Biochemist: A protease cleft mixes oily side chains, charges and exposed backbone, so a binder must make up for the water it strips from polar groups. How does a 63-residue minibinder manage that against this peptidase M10 metallopeptidase domain-containing protein from Nitrospirales?

The target sequence is: MRGKILTAAYVLVALGLLTLNAQVLDAHQWGSWHWDKRTLGMYYWGSHQTQAKASVQDWDSHTDLSLPTKSSHTDISVFGQNSGATGWAGLASIKSYEFDWWHKWCWCRIKHAHAQYNSYYGYSNSNAQGVFCQEVGHTFGLDHSNTNGCMAKGYYSPSSNVSNSHNWSDINSMY

The starting binder is: MIEKIAEYKGYDVYLERDDDGESAYLYAVPKNGDGFRLFELVSPDDVDAVLKSFKKRVDEDDK

Predicted structure:
């Protein structure tokens, strides 16, 4: 295995072993993924935009993040589509990332992300908002949590459609 | 439990199931390139369908 990512000689070896292994083996915790700013432009398209916007407003109103709506993709796109019988209801994607020289020394600084809801399974509007809430949380660098709320581990459709104070504390400590 | 279940067109694909078996997640991690994907499965029984969905998306993203 080539270490998966090439960087400066010394830094590549240390970061490749620690960060790649931690991220790959512990990707469910999302490792060191983070943005280098607190203002993230949110772009909405597709179906269920009311639920997408409600989920983002929930995060925006309770955390130190600023999540302004944009007229096209800048940082995070949040969208619903009927993707068919794919087996998944939600999908969080890190579309691009870069090396963080200044803080973490890893390939973990998020540049572009998507939070996506698959409308094929016909969730209620309340549960669709919960899926958006969870996927949007992942795009901030959060993993699933062991508390109630939309980041709860073990849910196919979150039992709560909003974030909770544990999630807000995590965000405020990260940013 | 997390386990590598596939390789496809420059991605390593991992499956994680929680301890009580109620949830499953599929992680597609590129070997060289940008981004990766975290799929929230509707059911732990949907792994093959989600893997097919991922492969289809990679094929479409080849621009």
């Amino acid at each position: 295995m080539r270490g998966k990512i090439l960087t400066a000689a010394y830094v590549l070896v240390a970061l490749g072993l620690l960060t790649l292994n931690a991220q790959v083996l512990d990707a469910h915790q999302w490792g060191s993924w983070h943005w280098d700013k607190r203002t993230l432009g949110m772009y909405y398209w597709g179906s269920h935009q009311t639920q997408a916007k409600a989920s983002v407003q929930d995060w925006d109103s309770h955390t130190d993040l600023s999540l302004p709506t944009k007229s096209s993709h800048t940082d995070i796109s949040v969208f619903g589509q009927n993707s068919g019988a794919t087996g998944w209801a939600g999908l969080a994607s890190i579309k691009s990332y870069e090396f963080d020289w200044w803080h973490k020394w890893c390939w973990c600084r998020i540049k572009h992300a998507h939070a996506q809801y698959n409308s094929y399974y016909g969730y209620s509007n309340s549960n669709a908002q919960g899926v958006f809430c969870q996927e949007v949380g992942h795009t901030f660098g959060l993993d699933h949590s062991n508390t109630n709320g939309c980041m709860a581990k073990g849910y196919y459709s979150p039992s709560s459609n909003v974030s909770n104070s544990h999630n807000w504390s995590d965000i405020n400590s990260m940013y | 439990m997390i386990e590598k279940i596939a390789e496809y067109k420059g991605y390593d694909v991992y499956l994680e199931r929680d301890d009580d078996g109620e949830s499953a997640y599929l992680y597609a991690v590129p070997k060289n390139g940008d981004g990766f994907r975290l799929f929230e499965l509707v059911s732990p029984d949907d792994v093959d369908a989600v893997l097919k969905s991922f492969k289809k998306r990679v094929d479409e993203d080849d621009k």

Structural biologist: We can compare each mutant with the reference, meaning the best design so far. All structures and binding effects here are model predictions, not experimental findings.

Biochemist: Is L41G expected to enhance or reduce affinity?

Structural biologist: It is expected to reduce it. Neither design has a reliable placement on the target, so contacts cannot say why. Glycine may loosen the binder's fourth strand, where this residue sits.

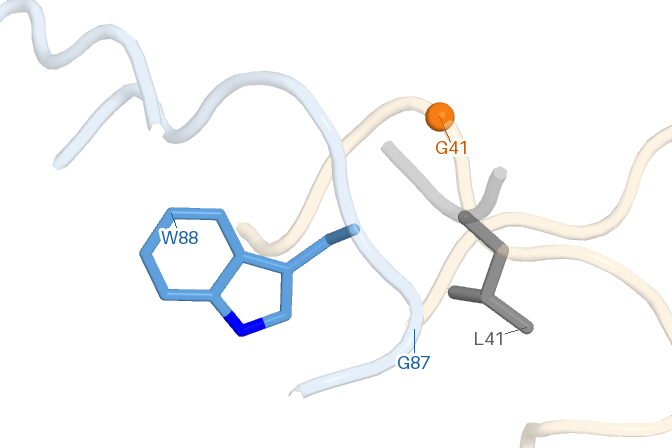
L41G is shown near target Gly87 and Trp88, with the old side chain gray, the new residue orange and target residues blue. These views use one predicted model apiece and draw its polar contacts as dashes; the text goes by what most predictions agree on, which may be fewer bonds.

Biochemist: Quick check on Y27R: gain, loss or wash?

Structural biologist: A large predicted gain, making this the reference. The binder now has a credible pose, in which Arg27, on its third strand, forms a salt bridge with target Asp143. That charge pairing, unavailable to tyrosine, plausibly anchors it.

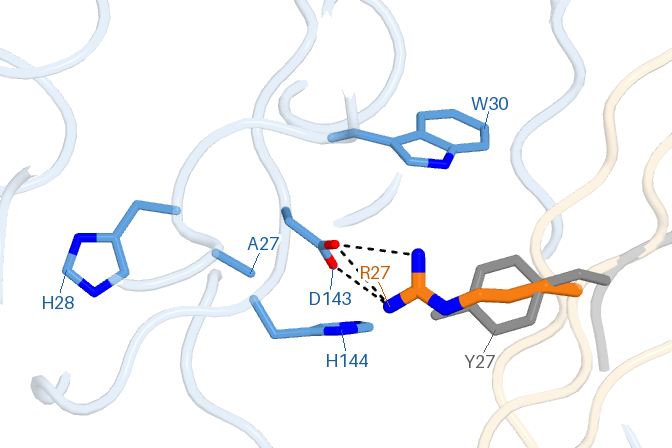
Y27R is shown with target Trp30, Asp143 and His144.

Biochemist: How does V50Q compare with that reference?

Structural biologist: It probably underperforms badly. Binder Val50, in the first helix, lies against target Gly87 and Trp88 and shares a backbone hydrogen bond with Thr86. With glutamine the pose becomes uncertain, suggesting that a longer, polar side chain suits this patch poorly.

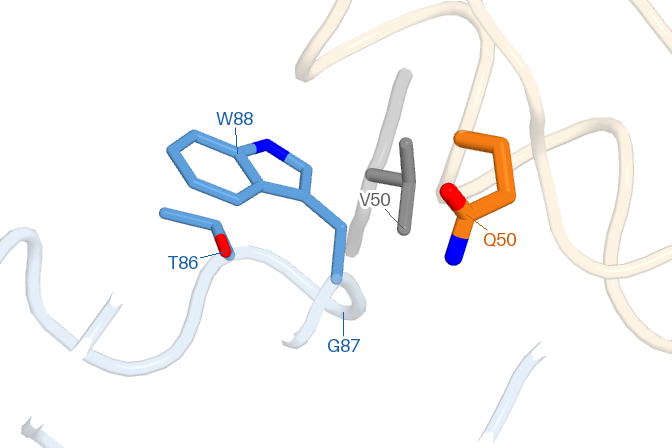
V50Q is shown with target Thr86, Gly87 and Trp88.

Biochemist: True or false: Y25E weakens binding.

Structural biologist: True, it is predicted to become much weaker. Tyr25, on the binder's third strand, rests against target His144 and Lys153 and hydrogen-bonds to the Gly154 backbone. Glutamate hydrogen-bonds to His144 but loses the other partners, and several fourth-strand contacts shift. The ring's reach and breadth seem to matter.

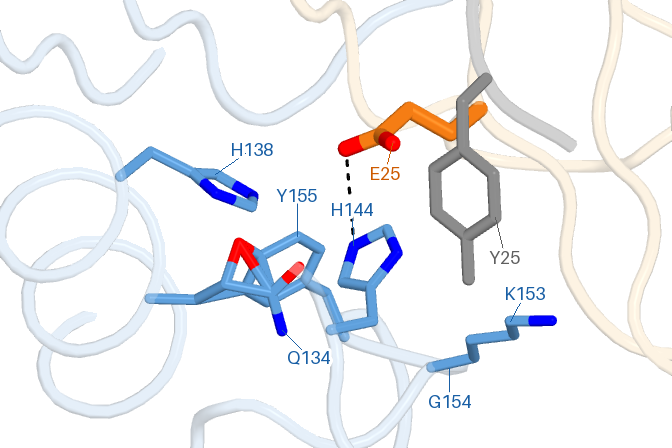
Y25E is shown with target His144, Lys153 and Gly154.

Biochemist: Would you expect V42P to destabilise the complex?

Structural biologist: Yes, likely severely. Binder loop residue Val42 nestles among target Gly87, Trp88, Ala89 and Tyr121, with a backbone hydrogen bond to Gly87. Proline restricts the backbone and lacks an amide hydrogen, which may explain why no dependable pose remains.

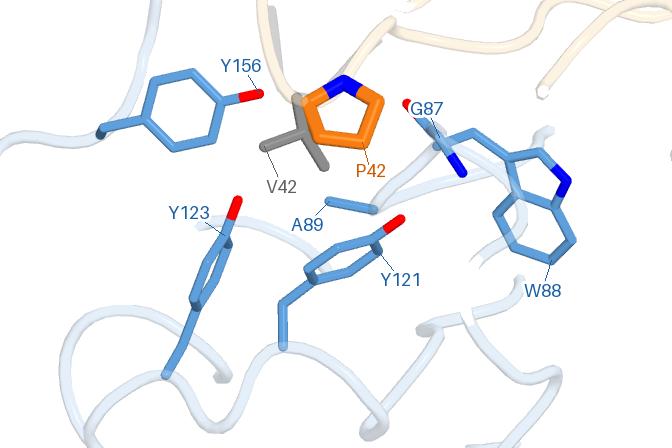
V42P is laid onto the reference pose beside target Gly87, Trp88, Ala89 and Tyr121.

Biochemist: Should L38W raise or lower affinity?

Structural biologist: It is expected to lower it sharply. Leu38, on the binder's fourth strand, fits against target Trp30, His138 and His144 while its backbone pairs with Ala92. The mutant cannot be placed reliably, perhaps because tryptophan is too bulky there.

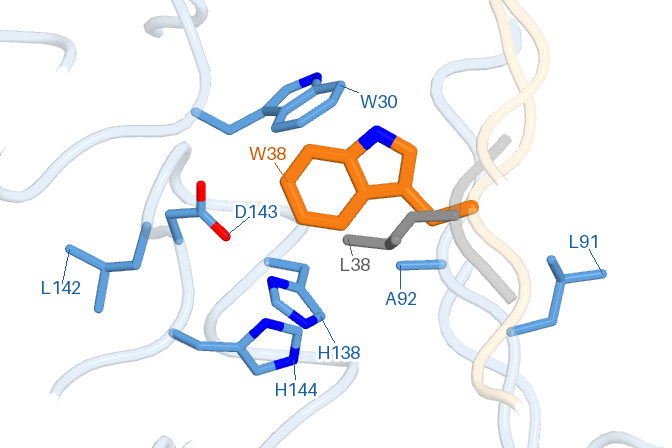
L38W is shown with target Trp30, Ala92, His138 and His144.

Biochemist: Is E40D a gain, a loss or a wash?

Structural biologist: A predicted gain, and it joins Y27R in the reference. At this fourth-strand position, both acids hydrogen-bond to target His138 and His144 and pair through the backbone with Ala89 and Gly90. Aspartate picks up target Tyr155 and stops pressing against Glu135, though that charge stays near. The shorter chain may ease repulsion, outweighing lost hydrogen bonds from binder Ser53 and Arg57.

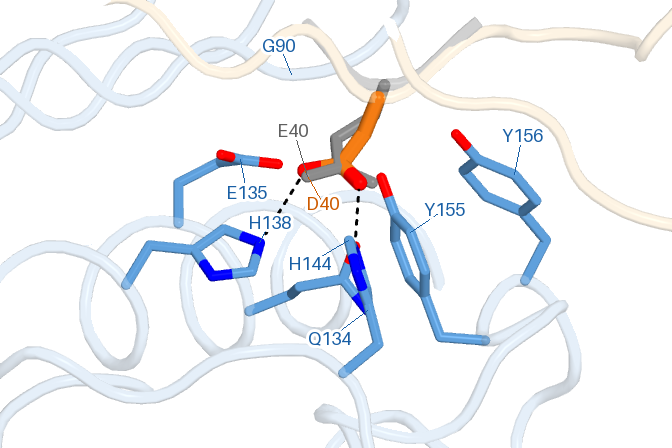
E40D is shown with target Glu135, His138, His144 and Tyr155.

Biochemist: Evaluate R37K with L41G against the reference.

Structural biologist: The pair probably does far worse. On the binder's fourth strand, lysine, like arginine, touches target Leu91 near the like charge of Lys95. Binder position 41 only grazes the target either way, but neighbouring Val42 loses its backbone bond and packing with target Gly87. Glycine's flexibility could be responsible, though the two effects are not separated here.

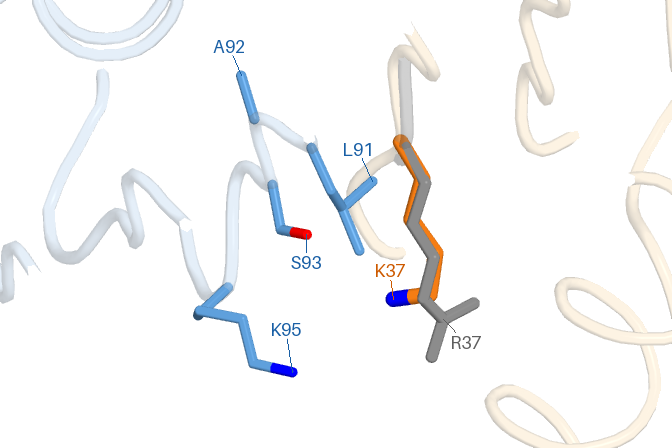
R37K is shown with target Leu91, Ser93 and Lys95.

Biochemist: True or false: D18N makes a weaker binder.

Structural biologist: True, far weaker by prediction. Binder loop residue Asp18 forms a salt bridge with target Lys153, which neutral asparagine scarcely contacts. Binder Asp40 also loses its hydrogen bond to target His138. Since the size hardly changes, charge is the likely issue.

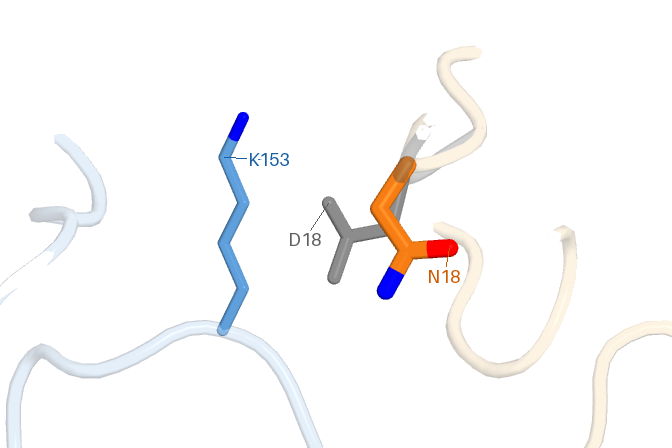
D18N is shown with target Lys153.

Biochemist: Would L38I with A49S destabilise the complex?

Structural biologist: Yes, likely by a lot. Binder Ile38 keeps leucine's partners, and Ser49, in the first helix, adds a hydrogen bond to the backbone of target Thr86, which alanine only brushes. Yet binder Asp40 loses its bonds to target His138 and His144. That may outweigh the additions, but this mutant cannot tell us which mutation causes it.

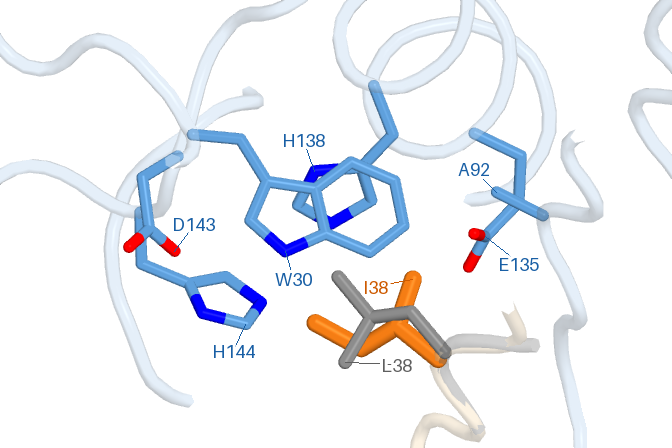
L38I is shown with target Trp30, Ala92, His138 and His144.

Biochemist: Is G35S with F36I expected to enhance or reduce affinity?

Structural biologist: Expected to enhance it, and both enter the reference. Binder Ser35, in a loop, lies against target Lys95 and hydrogen-bonds to it, where glycine makes little contact. Ile36, on the fourth strand, keeps the packing with target Trp33 and Tyr97 and the backbone bond to Ile94, while giving up packing on Ile94. The serine's bond is an attractive explanation, but neither mutation is tested alone.

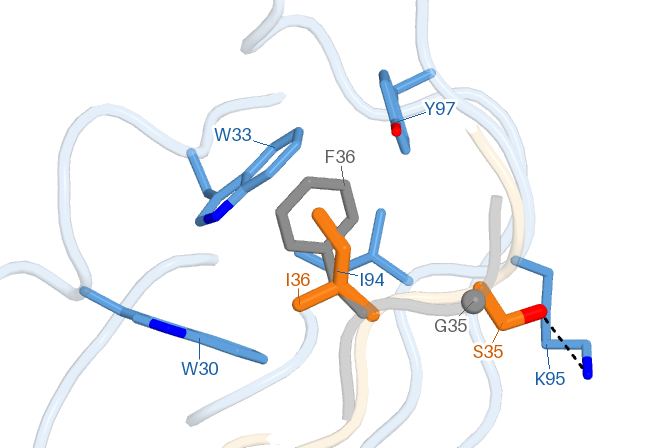
G35S and F36I are shown with target Trp33, Ile94, Lys95 and Tyr97.

Biochemist: V42W plus S43M: gain, loss or wash?

Structural biologist: A large predicted loss. In the binder's loop, Trp42 reaches target Tyr123 but gives up valine's packing on Gly87 and Trp88. Met43 merely skims target Gly87, where serine has no steady partner. Farther away, binder Ser35 lets go of target Lys95, so the added bulk may shift the whole strand.

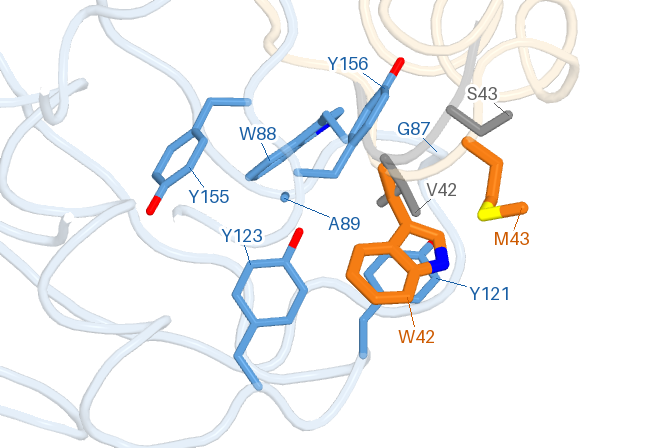
V42W and S43M are shown with target Gly87, Trp88, Tyr121 and Tyr123.

Biochemist: How does L38I alone compare with the reference?

Structural biologist: It probably falls far short. Isoleucine keeps the backbone bond to target Ala92 but loses His144. Binder Ser35 also parts from target Lys95, and a new salt bridge from binder Glu16 to target Lys153 does not compensate. The two residues are isomers, so leucine's shape appears to count.

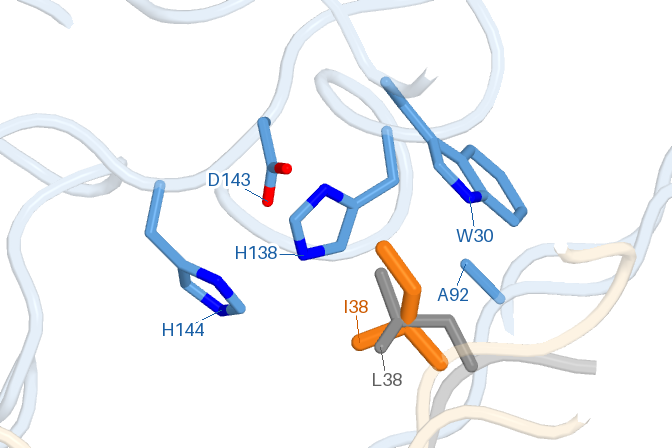
L38I is shown with target Trp30, His138 and His144.

Biochemist: True or false: V42T weakens binding.

Structural biologist: True, as modelled. Threonine resembles valine in shape and keeps the backbone bond to target Gly87, but no longer packs against it, and binder Asp18 loses its packing with target Lys153. A hydroxyl may be less welcome than a methyl on this largely nonpolar patch.

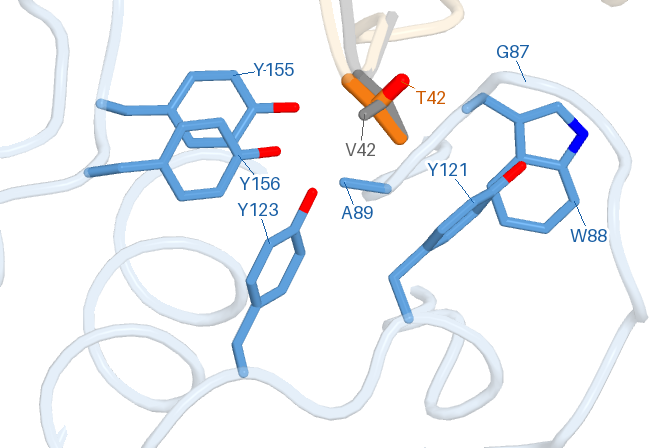
V42T is shown with target Gly87, Trp88, Ala89 and Tyr121.

Biochemist: Would you expect A49L to destabilise the complex?

Structural biologist: No, stability likely stays about the same, and the reference keeps alanine. Leucine makes fuller contact with target Thr86 and Gly87, but binder Val50 loses its backbone bond to Thr86. The changes may cancel.

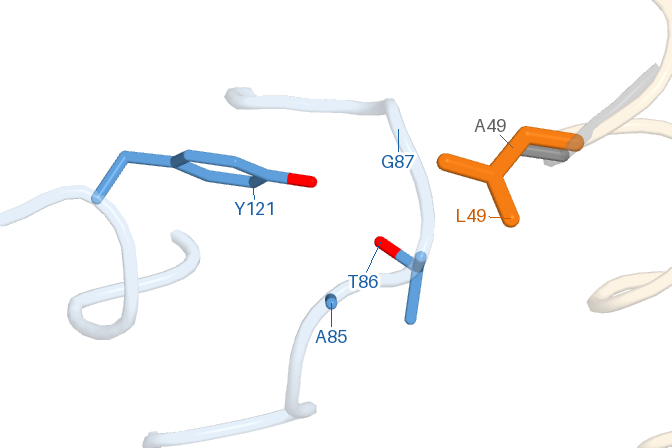
A49L is shown with target Thr86 and Gly87.

Biochemist: Should A49Y enhance or reduce affinity?

Structural biologist: A steep reduction is expected. Tyrosine covers target Ala85, Thr86 and Gly87 and hydrogen-bonds to the Ala85 backbone. However, binder Val50 loses its bond to target Thr86 and its packing on Trp88, and binder Asp40 loses its bond to target His138. Accommodating the ring seems to disturb more valuable contacts.

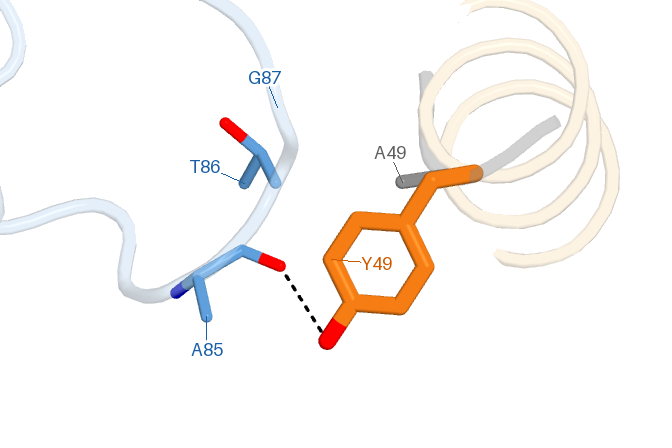
A49Y is shown with target Ala85, Thr86 and Gly87.

Biochemist: Quick check on A24L with A49K: gain, loss or wash?

Structural biologist: A predicted loss. Leu24, on the binder's third strand, gains contact with target Gly154, and binder Lys49 settles against target Thr86 and Gly87. Binder Asp18 loses its packing with target Lys153, but the contacts do not clearly explain the result or single out either mutation.

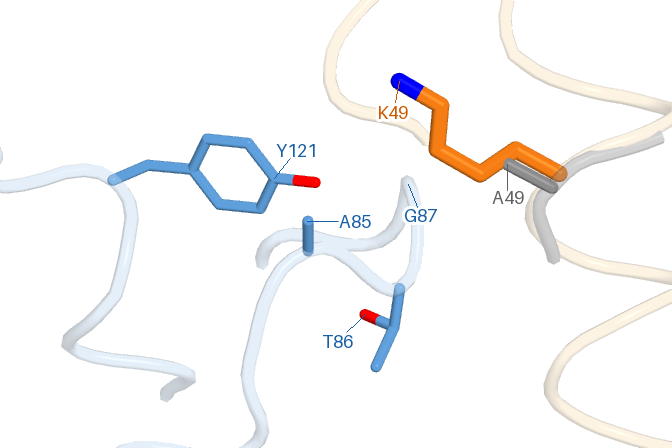
A49K is shown with target Thr86, Gly87 and Tyr121.

Biochemist: Evaluate F39W with V42M against the reference.

Structural biologist: It probably underperforms by a wide margin. Trp39, on the binder's fourth strand, keeps phenylalanine's target partners, Trp88 and Leu91, while Met42 keeps valine's and adds target Tyr123. Contacts rearrange elsewhere, with binder Ser35 leaving target Lys95. Either larger residue could be changing how the strand sits.

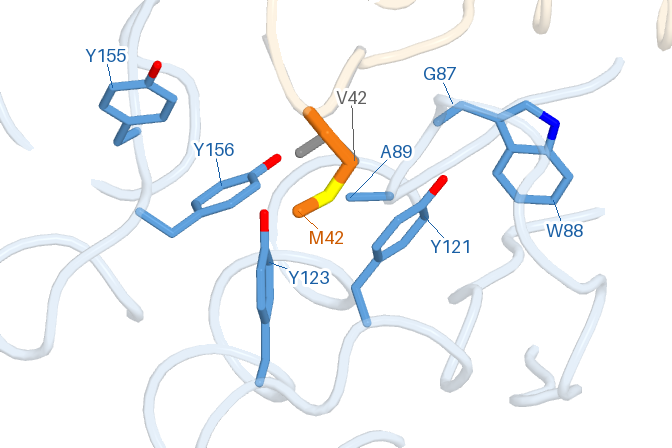
V42M is shown with target Trp88, Tyr121 and Tyr123.

Biochemist: True or false: F39L makes a weaker binder.

Structural biologist: True, predicted binding is much weaker. Leucine still touches target Trp88 and Leu91, but binder Ser35 again loses target Lys95, and new contacts from binder Ser53 and Arg57 do not rescue it. Phenylalanine's flat ring may seat the strand better, though the local contacts do not establish that.

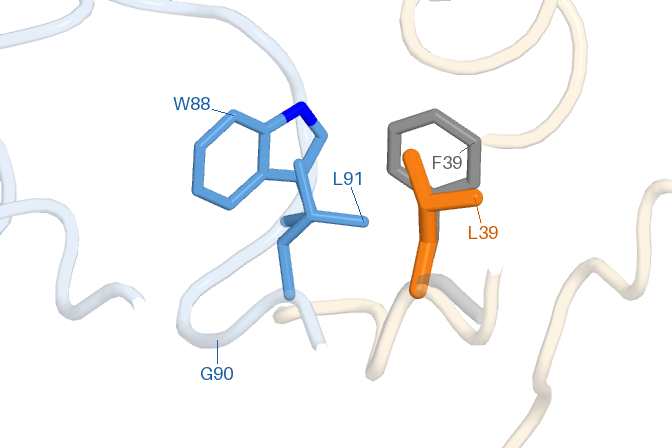
F39L is shown with target Trp88, Gly90 and Leu91.

Biochemist: Which design comes out best overall?

Structural biologist: The one carrying Y27R, G35S, F36I and E40D. It is predicted to bind far better than the start, with a confidently modelled interface.

Its sequence is: MIEKIAEYKGYDVYLERDDDGESAYLRAVPKNGDSIRLFDLVSPDDVDAVLKSFKKRVDEDDK

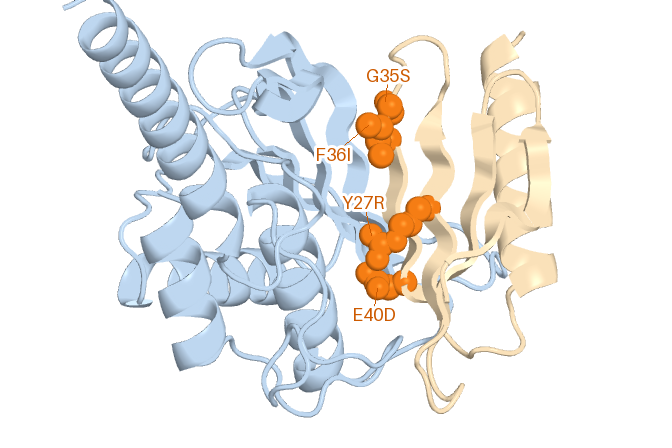
The whole final complex is shown with the target pale blue, the binder pale orange and side chains that differ from the start as orange spheres.

Biochemist: So what does this target want from a binder?

Structural biologist: The predictions favor a strand and adjoining loop whose backbone, at binder positions 36, 38, 40 and 42, pairs with the target between Gly87 and Ile94. Along it they prefer closely fitted nonpolar side chains: Leu38 against target Trp30 and the histidines, Phe39 over target Trp88 and Leu91, and Val42 beside target Tyr121. Binder Ser35 and Ile36 are favored as a pair, and Val50 adds compact packing from the helix.

For polar contacts, they favor binder Arg27 opposite target Asp143, a short acid at binder position 40 for target His138 and His144, and binder Asp18 and Tyr25 near target Lys153. They argue against removing those charges or that ring, enlarging or rebranching binder Leu38, and placing glycine at 41, proline or threonine at 42, tyrosine at 49 or glutamine at 50. Bulk at 42 is also suspect, though it appears only in paired mutations. An added contact is not predicted to help much when it displaces those already holding the interface together.